Designing a helical minibinder for a BTB domain-containing protein

The site on this BTB domain-containing protein from Acanthomorphata posed a mixed chemical problem. Nonpolar side chains along its strands lay among charged residues and exposed backbone groups at the end of a helix. A binder had to cover the greasy surface without stranding polar atoms that had given up their water.

Target sequence: MLNLNQTDDNSNPIQDPVSLNVGGEIYTTTLDTLTRCRDSMLGAMFTGQIPVLRDNRGNVFIDRDGKVFRYILNFLRSSSLDLPDDFSELALLRQEADFFQIHPLLEQIHRYEATMPLCLKRGPLGAMIIANFDSKVCVIRF

Starting binder: SEAERRARLRERIIEAFEEEGFRHGPQSPADLAEIRRNLENFMEEMSAVMLENFLRRAREFMAAN

In silico complex, binder last:
């Protein structure tokens, strides 16, 4: 949910470059990037269909977790989901993509999850050793 | 729902590992509880899609090894 606890003056035009404050993290981008997915909440905000809030420095304020927002912007910039090999915030990213209703991103997250790398090995005495891409390791002894 | 699907898949995964355990000999209730605890910790943040992938890969590995 966008920040609904603050009144903002919508008479100020939003012009490129756009400065965003997402939960305290500052991002600089363009209207073209933000409206790339027309049916998204970001598309609605930046085409004037819903009001936006501003912080005390004039940035457009979005009351959401800023931790993974960079990956949402990068997807809107490139149309590709590019995550580092040790990315560990996939559940949060999925939640934020769903909140903003960025359906092409949700589709790519789904494909990423369906092909998640796993390493499976036998250990001593028939044990199974299982590791995933975020370095979590499980040992099952029988 | 996503939550129901995740719960069902977690149980199917635990069952698959318990079955594998019985191939190595009798499993006490304590042995089975340890298997469940370790798997639940490993699966804690997995989506239903990730759990499906895990179940498939685990079954393939068990069949081949």
């Amino acid at each position: 949910m966008l920040n609904l606890n603050q009144t903002d003056d919508n008479s100020n035009p939003i012009q490129d470059p756009v400065s965003l404050n997402v939960g305290g993290e500052i991002y600089t981008t363009t209207l073209d990037t933000l409206t790339r997915c027309r049916d998204s909440m970001l598309g609605a905000m930046f085409t004037g269909q819903i009001p936006v809030l501003r912080d005390n420095r004039g940035n457009v304020f979005i009351d959401r977790d800023g931790k993974v927002f960079r990956y949402i912007l990068n997807f809107l910039r490139s149309s590709s989901l590019d995550l580092p090999d040790d990315f560990s915030e996939l559940a949060l990213l999925r939640q934020e993509a769903d909140f903003f209703q960025i359906h092409p991103l949700l589709e790519q997250i789904h494909r990423y999850e369906a092909t998640m790398p796993l390493c499976l090995k036998r250990g001593p005495l028939g044990a199974m050793i299982i590791a995933n891409f975020d370095s979590k390791v499980c040992v099952i002894r029988f | 729902s996503e939550a129901e699907r995740r719960a069902r898949l977690r149980e199917r995964i635990i069952e698959a590992f318990e079955e594998e355990g019985f191939r190595h000999g009798p499993q006490s209730p304590a042995d089975l509880a340890e298997i469940r605890r370790n798997l639940e910790n490993f699966m804690e943040e997995m989506s239903a899609v990730m759990l499906e992938n895990f179940l498939r890969r685990a079954r393939e590995f068990m069949a081949a090894n």

The binder had three helices. The first two lay against the target's C-terminal strands, and the third ran from a target helix onto the strand that followed it. All structures and all changes in binding described here were computed, and none was checked by experiment. Each round modified the best design so far, called the current lead.

Round 1. M50L altered a residue in binder helix 3 that rested against target E113, M116 and F133. The variant was predicted to bind better and became the current lead. Leucine kept E113 and F133 but lost M116, while contacts elsewhere shifted. Its shorter, less flexible side chain may have covered this patch at a smaller entropic cost.

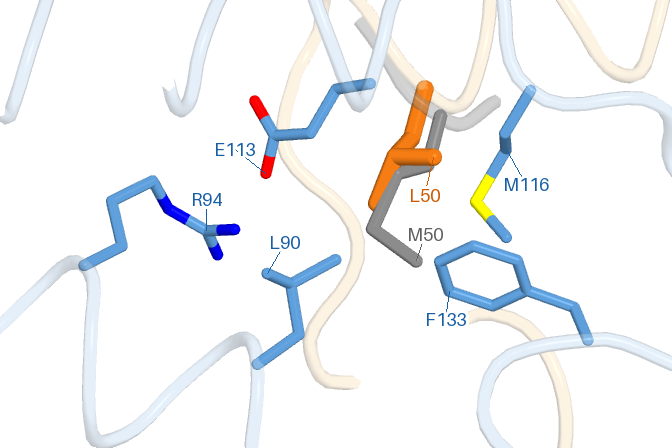
M50L near target E113, M116 and F133, with the old side chain gray, the new one orange and target residues blue. In every panel, a dashed line is a polar contact in that particular model; the text goes by what most predictions agree on, which may be fewer bonds.

Round 2. V49M and R56K were made together in helix 3, where valine contacted target H110, E113 and A114, and arginine only grazed A114. The pair was far inferior by the score and was discarded. Methionine lost H110, and lysine made no lasting contact. A compact side chain may have suited the target helix better, although either substitution could have been responsible.

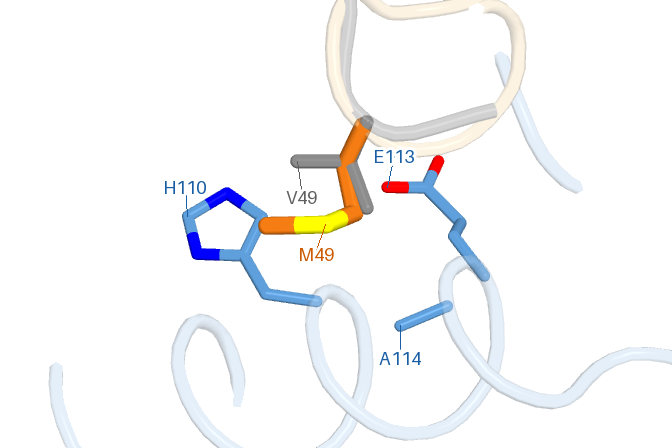
V49M beside target H110, E113 and A114.

Round 3. F42L was combined with E45N. Binder F42, in helix 2, lay across target A131, N132, F133, K136, V137 and C138, while the loop residue E45 touched target A91 and formed a backbone hydrogen bond to R94. The model rated this variant less likely to bind, and the lead stood. Leucine reached only I130 and C138, and asparagine held no steady contact, so both losses plausibly mattered.

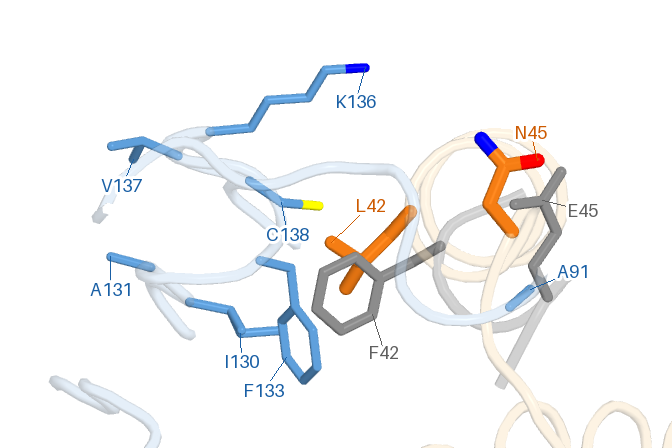
F42L and E45N with target A91, I130, F133, K136 and C138.

Round 4. F61L replaced a ring in helix 3 that met target L120, K121, R122 and I129. Predicted binding was essentially unchanged, and the lead kept phenylalanine. Leucine touched the same residues, suggesting that nonpolar bulk sufficed here without aromaticity.

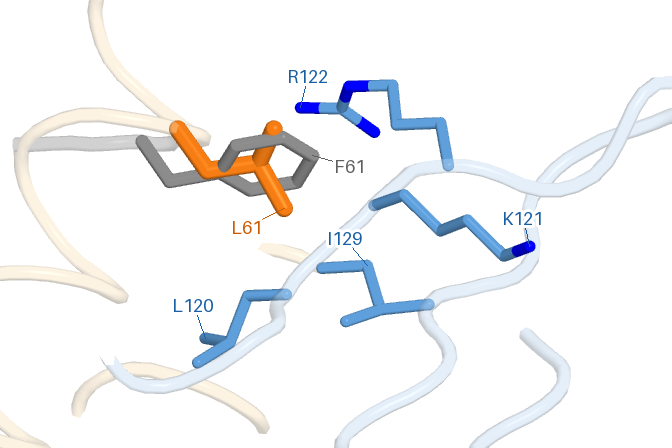
F61L against target L120, K121, R122 and I129.

Round 5. E45G removed the loop side chain beside target A91 and R94. The variant was expected to be a weaker binder and was set aside. Glycine scarcely reached A91, and the backbone hydrogen bond to R94 disappeared. Since glycine can still form such bonds, the glutamate had probably helped position the loop.

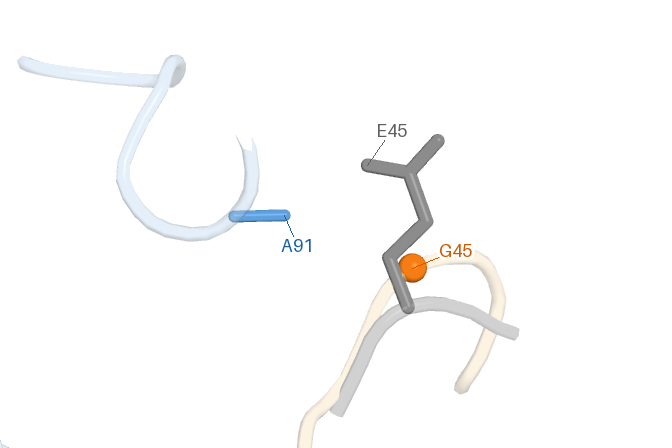
E45G next to target A91.

Round 6. F42N and F61H put polar groups in place of the rings covering the target patches around C138 and L120. The result was predicted to bind far worse and was dropped. The model could not place this binder reliably. Losing nonpolar cover at both sites was a likely cause, but their shares could not be separated.

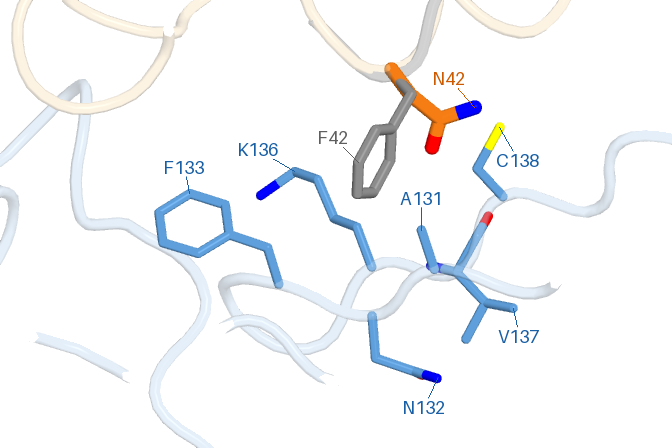
F42N, laid onto the earlier design's pose, with target A131, F133, K136 and C138.

Round 7. N53Y changed a helix 3 asparagine that hydrogen-bonded to the backbone of target E113 and M116 and touched A114 and L118. By the model, the variant was much less likely to bind, so asparagine stayed. No trustworthy complex emerged. Carbonyl groups at a helix end lack their usual partners, and tyrosine probably could not satisfy them as the small amide had.

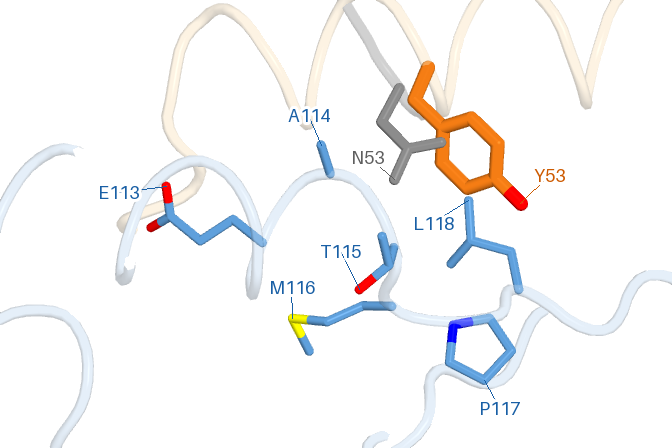
N53Y near target E113, A114, M116 and L118.

Round 8. N53L offered the same target backbone a side chain closer to asparagine in size. It was far inferior by the score and was rejected. Again the binder had no dependable placement. Because leucine has similar bulk but no hydrogen-bonding groups, loss of the amide best explained both results at this position.

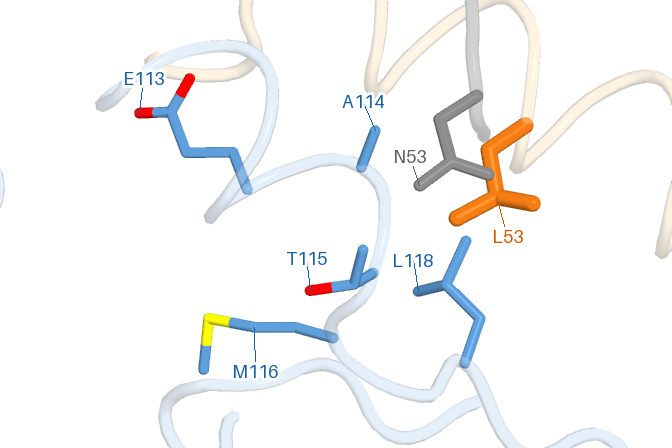
N53L near target E113, A114, M116 and L118.

Round 9. F42A, made alone, cut back the ring that spanned the target from A131 to C138. The variant was predicted to bind more weakly and was not kept. Alanine retained only C138. This isolated the contribution of F42, which apparently came from covering a broad surface.

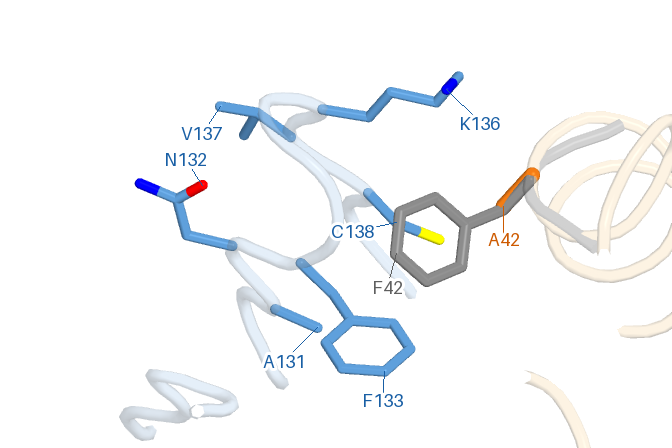
F42A with target A131, N132, F133, K136, V137 and C138.

Round 10. F42H was paired with F54L, which replaced a helix 3 ring touching target L118 and A131. A weaker binder was expected from this pair, and the lead was unchanged. Histidine touched I130 and C138 and hydrogen-bonded to N132, while leucine kept only L118. The new bond seemingly did not repay the nonpolar contact lost at the two positions.

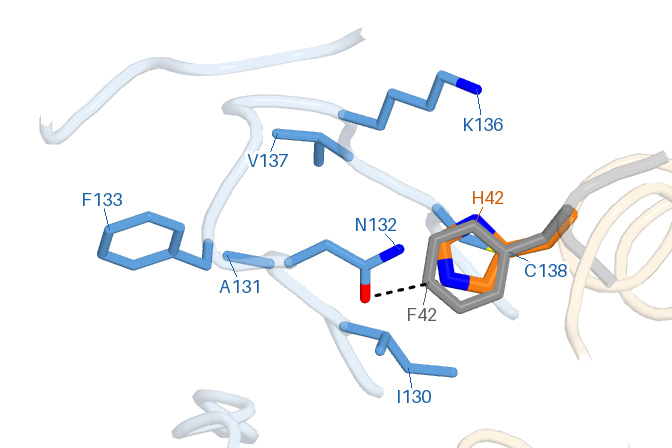
F42H with target I130, N132, F133 and C138.

Round 11. Q27L changed a loop residue touching target F142, and R57Q changed a helix 3 residue that contacted target P117 and hydrogen-bonded to the L118 backbone. The variant was predicted to bind more tightly and became the current lead. Leucine remained against F142, a fitting nonpolar partner. Glutamine kept the arginine's contacts, added a hydrogen bond to the M116 backbone and touched L118 more closely. An amide can both donate and accept hydrogen bonds, which may have suited this exposed backbone, but neither substitution was tested alone.

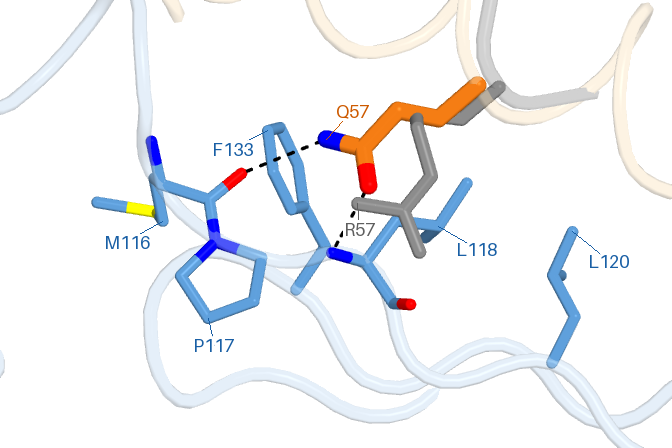
R57Q alongside target M116, P117 and L118.

Round 12. F42K was made with S47Q. The ring still covered the patch around target C138, and the loop serine hydrogen-bonded to target E113. The pair was predicted to bind much more weakly and was abandoned. Its position on the target was too uncertain to interpret. A charge on that largely nonpolar patch was probably costly, and the longer glutamine may also have fitted poorly.

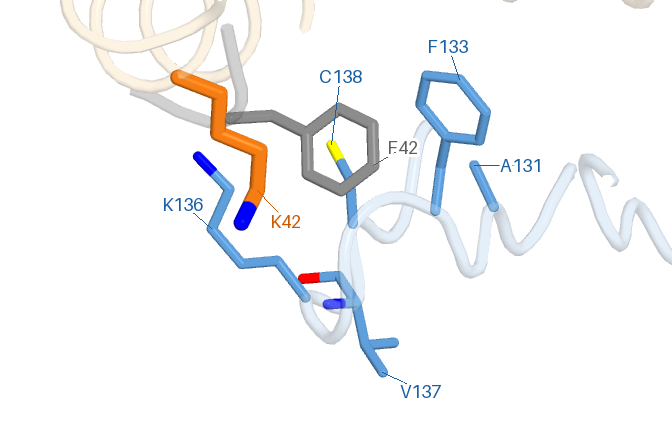
F42K, laid onto the earlier design's pose, with target A131, F133, K136 and C138.

Round 13. R12Q and F22R altered helix 1 residues that had no steady contact with the target. This variant was superior by the score and took over as the current lead. Neither new side chain engaged the target, although binder E44 gained a backbone hydrogen bond to target K136. The contacts did not clearly explain the gain, which may have arisen within the binder itself.

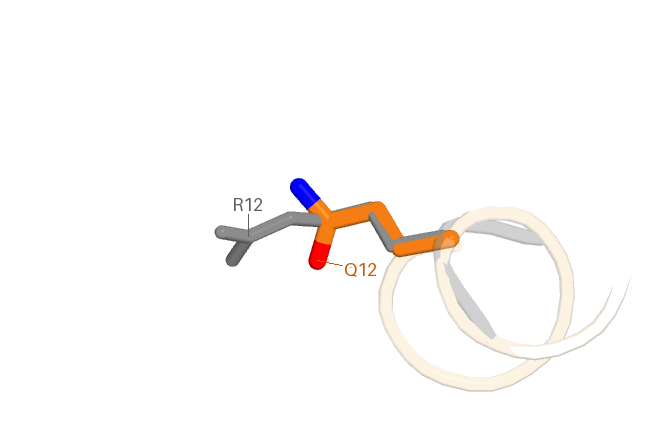
R12Q, with no target residue close enough to be drawn.

Round 14. E45P and M46F changed the loop after helix 2, where glutamate now only brushed target A91 and R94, and methionine rested on target F133. The variant was predicted to bind worse and was not retained. Proline touched K136, and phenylalanine met F133 and D134, but binder H24 lost its hydrogen bond to target G126. A reshaped loop may have shifted the binder enough to outweigh the added contacts.

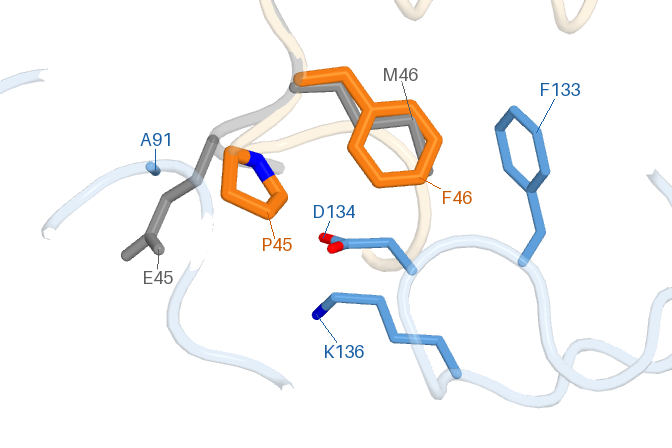
E45P and M46F with target A91, F133, D134 and K136.

Round 15. N41D placed a negative charge at a helix 2 position with no persistent target contact in the current lead. It was expected to be a much weaker binder and was rejected. Aspartate made no contact either, but binder N53 and F54 lost target F133, and binder R23 approached the like-charged target R122. These indirect changes left the size of the effect unexplained.

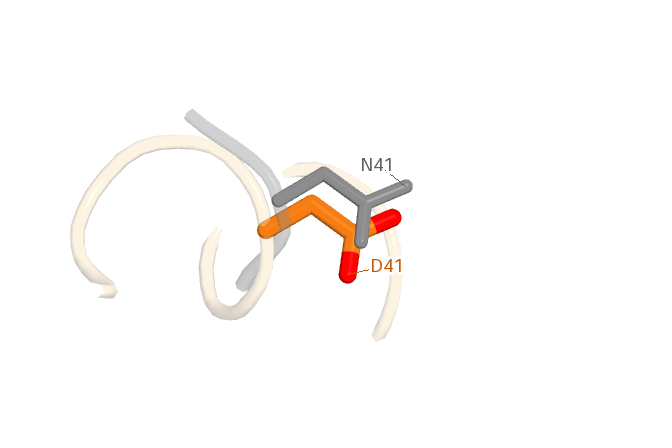
N41D, with no target residue near enough to be shown.

Round 16. M62R and N65E changed C-terminal binder residues that each just grazed target R122. The model made this pair far less likely to bind, and the lead remained. Arginine found no stable partner, and glutamate formed no salt bridge. Binder R23 again lay near R122, so repulsion among positive charges may have contributed, though such sparse contacts explained little.

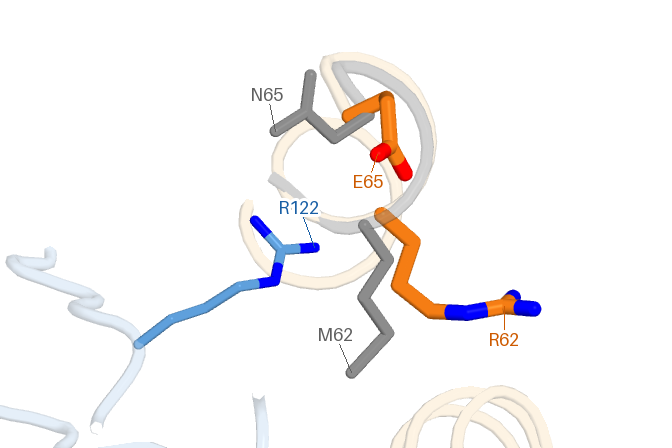
M62R and N65E near target R122.

Round 17. R10M changed a helix 1 residue away from the interface, and I35V shortened a helix 2 side chain that touched target I140 and F142. The variant was inferior by the score and was discarded. Methionine made no contact, valine lost F142, and the backbone hydrogen bonds from binder F42 and E44 to target K136 disappeared. Reduced reach at position 35 was a plausible cause, but R10M could not be excluded.

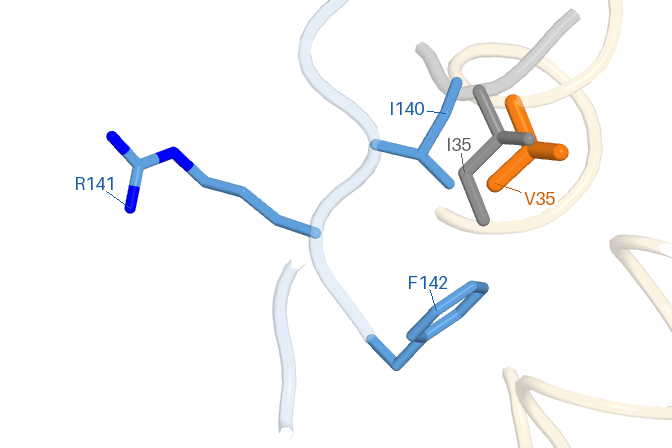
I35V beside target I140, R141 and F142.

The best design was therefore the lead from round 13, carrying R12Q, F22R, Q27L, M50L and R57Q. It was predicted to bind far better than the starting design, with a confidently modelled interface.

Final binder: SEAERRARLREQIIEAFEEEGRRHGPLSPADLAEIRRNLENFMEEMSAVLLENFLRQAREFMAAN

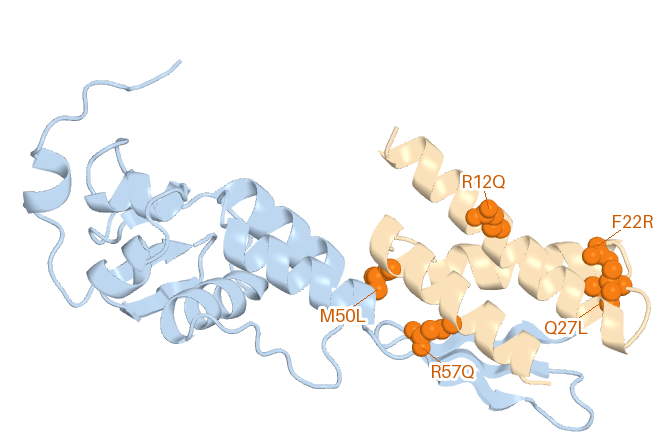
The final complex, with the target pale blue, the binder pale orange and side chains that differ from the start as orange spheres.

The predictions favored a binder that combined broad nonpolar cover with amides directed at the target backbone. The clearest preferences were phenylalanine at binder position 42, over target A131, F133 and C138, and asparagine at 53, against the backbone from target E113 to M116. Leucine was preferred to methionine at 50, and either leucine or phenylalanine served at 61. Paired substitutions gave more tentative support to glutamine at 57, a small hydrogen-bonding residue at 47, and nonpolar L27, I35, V49 and F54. Binder F17 and L39 against target I140, and the salt bridge from binder E20 to target R122, were present in both the starting and final models but went untested. The predictions argued against shrinking F42 or making it polar, removing the amide at 53, putting glycine at 45 or aspartate at 41, and combining arginine at 62 with glutamate at 65.